# A minibinder for a DUF6705 protein

The target is a DUF6705 domain-containing protein from Flavobacteriales. Its binding site spans strands and loops, where aromatic and aliphatic side chains lie among charged ones.

Target sequence: MKKVILITTLFVACLCKAQTYTLRTTGVKFPKDSYVKDTNNELPEYEGTWKGTWGGKMIYLTFKKIKYYNWFLNDRAYYRDMLIGKFKVLDQNNKILFDNTNVSDNDARIKGFGFMKTGGKYLLGYIDEDICYMNGRITIYFTDNTKKKLQWDFYEGDNLITPDCRYYKAKEFPQPLPKSIVLTKQ

Starting binder sequence: MKKIEPEDADIKDLFNLIIAYPKGTPSEKTKELLEEAFKIIMKNQGITKEEAEKQLEELKEEFEEELG

Co-folded model of the target and the binder:
């Protein structure tokens, strides 16, 4: 009786436990409520406020590591560690051009996908509902061993623009993010 | 800046919208956007919703091959 109770209890506990995977695990259909965890603490090195300049503009970009509840078409949901990014862009007169620093973490315009297989690069997505779902991909990587300089590359995606977009008839679409710059940790 | 007219949109454009920000429950505005994008893509490509969802899953698998 005691051994049967212990075996039954252990079996139920094993069935109820969420499985933990390392951050670089790919190609797996994760069971619901699994956790893709940053077990090697790779993401904290990117956290903080980063500054860059381009074209007379200045960006302050804040990266933060979060545990995110990831969905795809509502079929499966699992937790994963990822960076989120929020930013403020100023012109040469310190006038604010764009500022999403106060949005909730779930509404961050920049969200990480994961580390790429090569080049020491971390891949993020950009999507901005304030700019008609303007989107693209971002890669970041440290330029040297100090980890105080971050190469930023923004690859703007194709933007599906409909008449409901307030910029539909605009001669120039907003450009909130630099294409390629080096960011410096503050 | 790359604008896409609705008649030129394809399943990859929809994929880019969906995977960038998976989250718990989408807002009503986001649900409406995704529904309209699904309709446009299904019409443009002549496919069913089930086939579109299958293609999106295949694209997700291909995308994840770049990661690790």
């Amino acid at each position: 009786m005691k051994k049967v109770i212990l075996i039954t209890t252990l079996f139920v506990a094993c069935l109820c436990k969420a499985q933990t995977y390392t951050l670089r695990t790919t190609g797996v259909k994760f069971p619901k409520d699994s956790y893709v965890k940053d077990t090697n603490n790779e993401l904290p090195e990117y956290e903080g406020t980063w500054k860059g300049t381009w074209g007379g503009k200045m960006i302050y970009l804040t990266f933060k590591k979060i545990k995110y509840y990831n969905w795809f078409l509502n079929d499966r949901a699992y937790y994963r560690d990822m960076l989120i990014g929020k930013f403020k862009v100023l012109d040469q007169n310190n006038k604010i051009l764009f500022d999403n620093t106060n949005v909730s973490d779930n509404d961050a315009r920049i969200k990480g996908f994961g580390f790429m297989k090569t080049g020491g690069k971390y891949l993020l997505g950009y999507i901005d509902e304030d700019i008609c779902y303007m989107n693209g991909r971002i890669t970041i990587y440290f330029t040297d061993n100090t980890k105080k300089k971050l190469q930023w590359d923004f690859y703007e995606g194709d933007n599906l623009i409909t008449p409901d977009c307030r910029y539909y008839k605009a001669k120039e679409f907003p450009q909130p993010l630099p294409k390629s710059i080096v960011l410096t940790k503050q | 800046m790359k604008k896409i007219e609705p008649e030129d949109a394809d399943i990859k454009d929809l994929f880019n919208l969906i995977i960038a920000y998976p989250k718990g429950t989408p807002s009503e505005k986001t649900k409406e956007l995704l529904e309209e994008a699904f309709k446009i893509i299904m019409k443009n490509q002549g496919i069913t919703k089930e086939e579109a969802e299958k293609q999106l899953e295949e694209l997700k698998e291909e995308f994840e091959e770049e990661l690790g």

The 68-residue binder has three helices. Its N-terminal tail runs along target Asp158 to Ile161, the loop after helix 1 meets target Tyr68 and Ile127, and its C-terminal end rests against target Phe113 to Lys117. All structures and outcomes here are computed predictions, untested by experiment.

Each round alters the baseline, the best design so far. Residues belong to the binder unless marked as the target's.

## The chain ends and the loop after helix 1

Round 1 combines Glu57Tyr in helix 3 with Leu67Ala near the C-terminus, and the design is predicted to bind worse. Leu67 originally rests on target Phe113, Met116 and Leu123, while Glu57 only grazes the target. Alanine may leave that hydrophobic patch uncovered, but the variant cannot be placed reliably, and either substitution could be responsible.

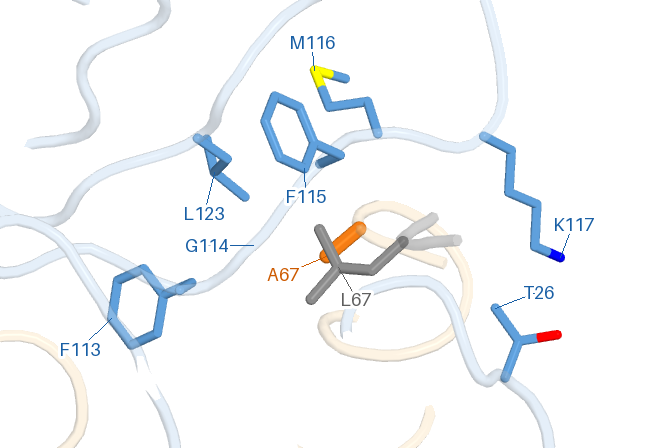
Leu67Ala, with the old side chain gray, the new one orange, and target residues including Phe113, Met116 and Leu123 blue. In every panel, a dashed line is a polar contact in that particular model; some don't hold up in repeat predictions, and the text doesn't count them.

Round 2 puts Tyr21Asp and Gly24Met into the loop, leaving predicted affinity about the same. Asp21 keeps the contact with target Ile127 and forms a salt bridge with target Lys111, while Met24 reaches target Tyr68 and Asn106. Leu67 loses target Met116, perhaps offsetting these gains. The starting design remains the baseline.

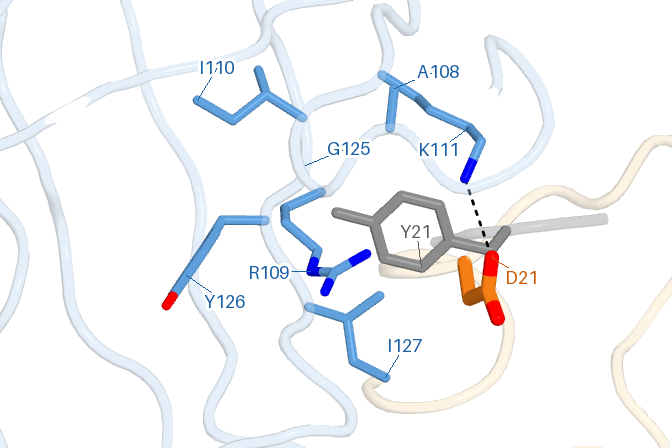
Tyr21Asp beside target Lys111, Tyr126 and Ile127.

With Ile4Val in the tail and Thr30Ala in helix 2, round 3 is predicted to bind far better. Val4 gives up packing against target Leu160, which Ala9 now touches, and extends its backbone hydrogen bonding from target Asn159 to include Ile161. Position 30 only brushes target Tyr133 before and after. The smaller valine plausibly lets the backbones pair more closely, although its effect is not isolated. Both substitutions enter the baseline.

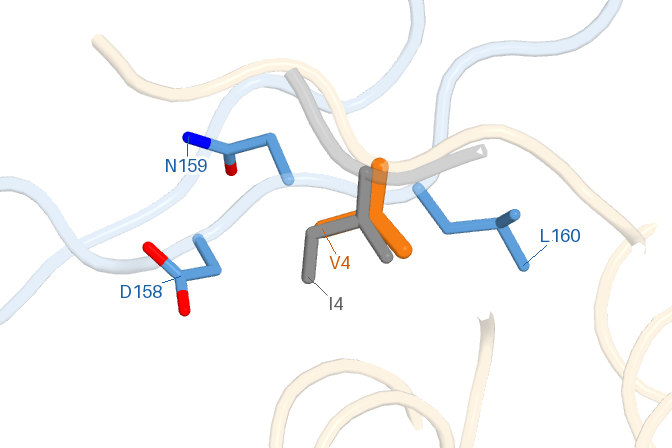
Ile4Val alongside target Asp158, Asn159 and Leu160.

Round 4 pairs Pro22Gln with Gly68Ser and is disfavored by the calculation. Pro22 packs against target Tyr68, whereas Gln22 makes only glancing contacts. The terminal Ser68 keeps the backbone bond to target Phe115 and adds a hydrogen bond to target Arg24. The new polar contacts apparently fail to compensate for what is lost, including a bond from Met1 to target Glu156.

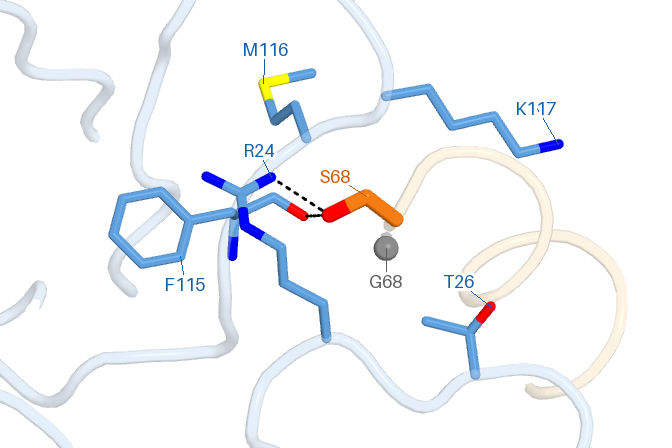
Gly68Ser near target Arg24, Phe115 and Lys117.

## The faces of helices 1 and 3

Phe15Leu in helix 1 and Glu65Gln in helix 3 lower predicted affinity in round 5. Phe15 lies against target Phe72, a contact that leucine does not keep. Position 65 bonds to target Lys117 through its backbone with either side chain, so lost aromatic packing is the likelier cause.

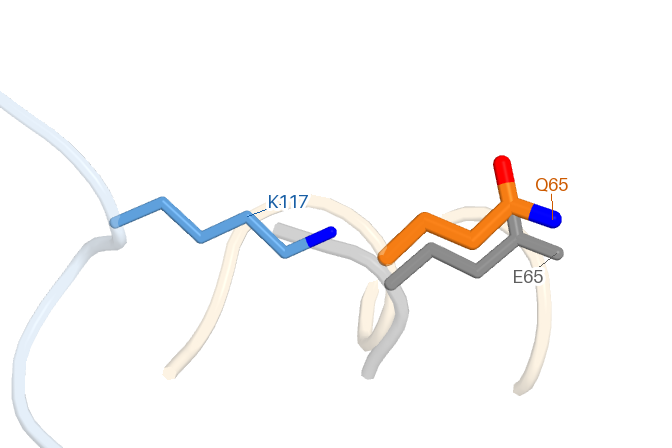
Glu65Gln next to target Lys117.

Round 6 tries Phe15Met with Tyr21Lys, and the model finds binding far less likely. Met15 also loses target Phe72. Tyr21 covers target Ile127 and Tyr133, but Lys21 scarcely reaches the former, and helix 3 loses packing against target Phe72 and Leu73. Flexible side chains seem poor replacements for these rings when both go together.

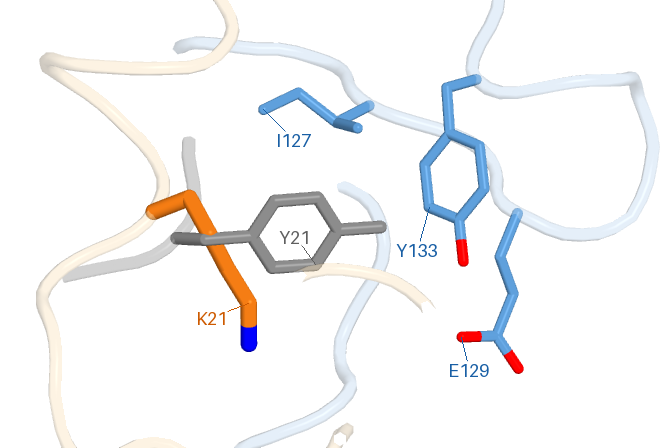
Tyr21Lys with target Ile127, Glu129 and Tyr133.

In round 7, Ile19Phe and Glu57Arg are predicted to be harmless but no help. Phe19 touches target Phe72 and Phe113, as isoleucine does. Arg57 trades packing against target Phe72 for a salt bridge with target Asp75, and Tyr21 loses target Tyr133. The exchanges appear to balance.

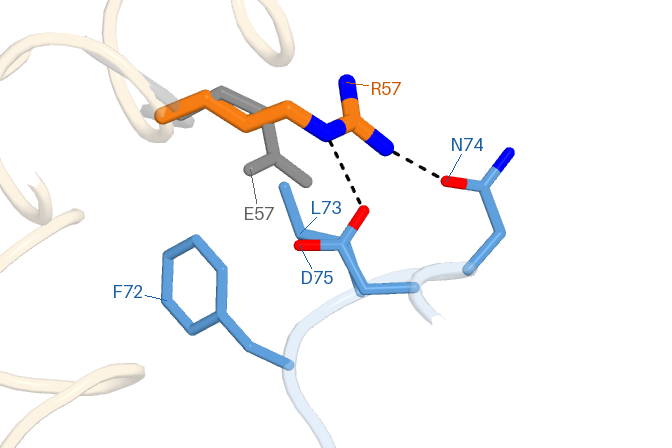
Glu57Arg beside target Phe72, Leu73 and Asp75.

Round 8 makes Glu65Lys alone, and predicted affinity is essentially unchanged. The backbone bond to target Lys117 survives the charge reversal, suggesting that this side chain matters little and strengthening the case against Phe15Leu in round 5.

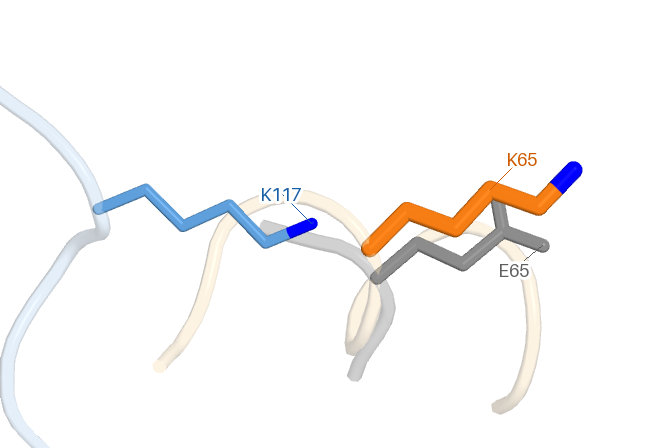
Glu65Lys next to target Lys117.

Leu56Tyr and Gly68Asn, in round 9, are predicted to be very harmful together. In the baseline, Leu56 contacts target Leu73 and Gly68 pairs with the backbone of target Phe115. Larger residues might crowd either spot, but the variant has no dependable pose to show this. The round 3 design is still the baseline.

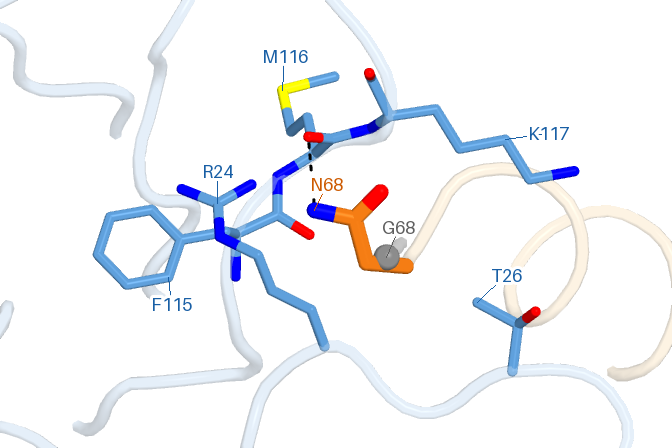
Gly68Asn with target Arg24, Phe115 and Lys117.

## The target's Phe72 loop and Phe113 strand

Round 10 introduces Lys23Gly, which is predicted to bind better and is carried forward. Lysine leans on target Trp71, whereas glycine forms a backbone hydrogen bond with target Phe72. Glycine can adopt backbone angles that are costly for other residues, which may let the two loops meet. The N-terminal region also adjusts: Lys3 reaches target Phe173, and Leu14 replaces Ala9 against target Leu160.

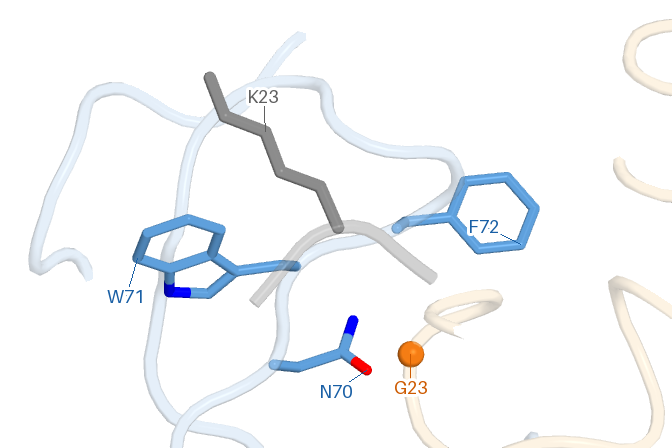
Lys23Gly near target Asn70, Trp71 and Phe72, with the old binder laid onto the new pose.

Predicted affinity is far lower with Glu66Asp and Leu67Phe in round 11. Asp66 keeps the backbone bond to target Lys117 but loses the salt bridge with target Arg137, probably because it is shorter. Phe67 retains target Leu123 and adds target Phe113, Gly114 and Met116. The broken charge pair, an oversized ring or both could account for the result.

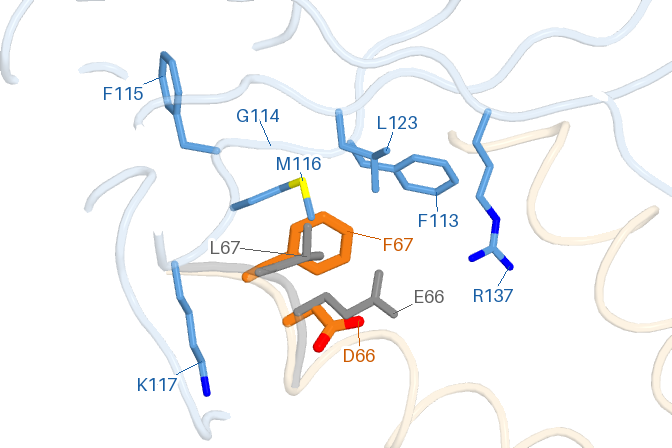
Leu67Phe and Glu66Asp among target Phe113, Met116, Lys117, Leu123 and Arg137.

Round 12 revisits Pro22Gln alone, and the calculation is indifferent. Glutamine gives up proline's packing against target Tyr68 but forms hydrogen bonds with target Tyr68, Arg80 and Lys111. Meanwhile, Leu14 and Leu33 leave target Leu160. This casts suspicion on Gly68Ser in round 4, though the baseline has since changed. Proline stays.

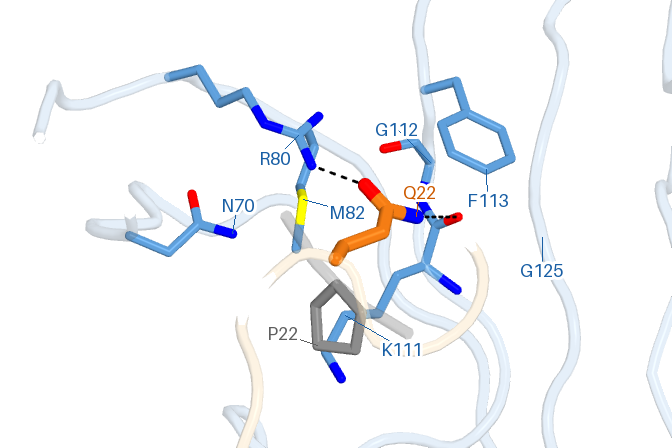
Pro22Gln near target Arg80, Lys111 and Phe113.

Gly23Ser is predicted to be harmful in round 13. Serine touches target Trp71, as lysine does, and its backbone bonds to target Tyr68, but the pairing with target Phe72 disappears. So does the hydrogen bond from Tyr21 to target Glu129. Even a small side chain seems to prevent the arrangement that glycine allows, and glycine is kept.

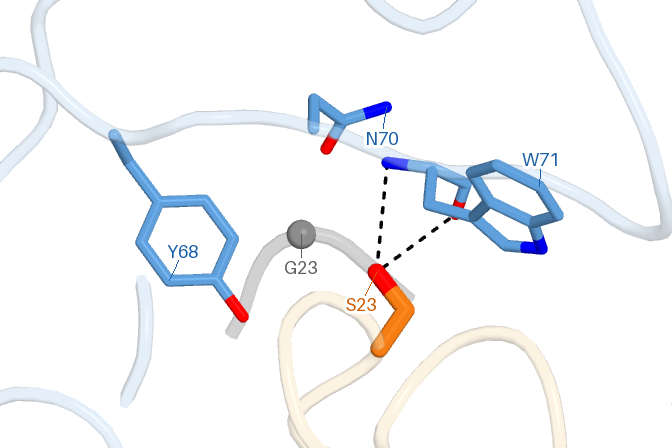
Gly23Ser near target Tyr68, Asn70 and Trp71, with the old binder laid onto the new pose.

## The N-terminal tail and the end of helix 1

Round 14 combines Lys3Arg with Glu57Lys, a pair that is favored by the calculation and joins the baseline. Arg3 packs against target Ile161 and Phe173 as lysine does, but lacks its hydrogen bond to target Ala170. Position 57 has no persistent contact before or after, and Ile19 loses target Phe113. These contacts do not explain the gain.

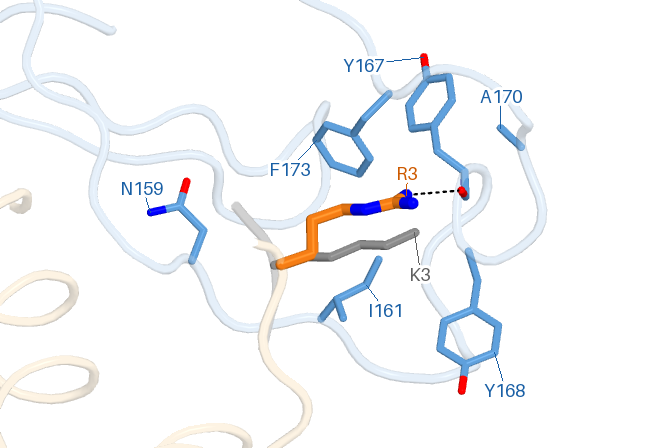
Lys3Arg with target Ile161, Tyr168, Ala170 and Phe173.

With Ala20Asn at the end of helix 1, round 15 is predicted to bind far worse. Alanine sits against target Asn135, while asparagine instead touches target Ile127 and hydrogen-bonds to target Arg137. The tail also rearranges: Arg3, Glu5 and Pro6 lose packing against target Phe173, Tyr168 and Thr162, respectively. A larger, polar residue may unsettle the seating of the whole binder.

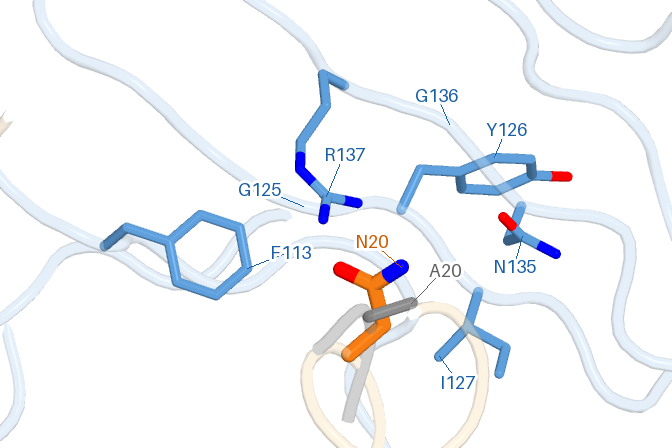
Ala20Asn among target Ile127, Asn135 and Arg137.

## The interface as a whole

The best design comes from round 14 and is predicted to bind far better than the start. It carries Lys3Arg, Ile4Val, Lys23Gly, Thr30Ala and Glu57Lys.

Final sequence: MKRVEPEDADIKDLFNLIIAYPGGTPSEKAKELLEEAFKIIMKNQGITKEEAEKQLKELKEEFEEELG

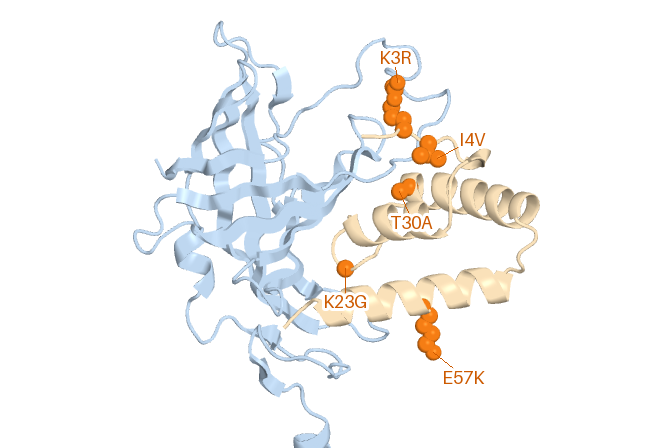
The final complex, with the target pale blue, the binder pale orange and side chains that differ from the start as orange spheres.

The predictions favor a binder that pairs its backbone with the target's: the tail with target Asn159 and Ile161, position 23 with target Phe72 and Leu73, and the C-terminal end with target Phe115 and Lys117. The clearest side-chain preferences are glycine at 23 and the small alanine at 20. Val4 with Ala30, and Arg3 with Lys57, are supported only as pairs.

Around these anchors, the favored design sets Phe63 and Leu67 on target Phe113 and Leu123, Tyr21 on target Ile127 and Glu129, and Glu66 within reach of target Arg137. Position 65 tolerates charge reversal, and position 22 can accept glutamine.

The predictions argue against serine or lysine at 23 and asparagine at 20. Less certainly, because the evidence comes from paired substitutions, they discourage removing the ring at 15, placing lysine at 21, shortening Glu66, resizing Leu67, and enlarging Leu56 or Gly68. An added hydrogen bond or salt bridge is no assurance of higher predicted affinity on this surface.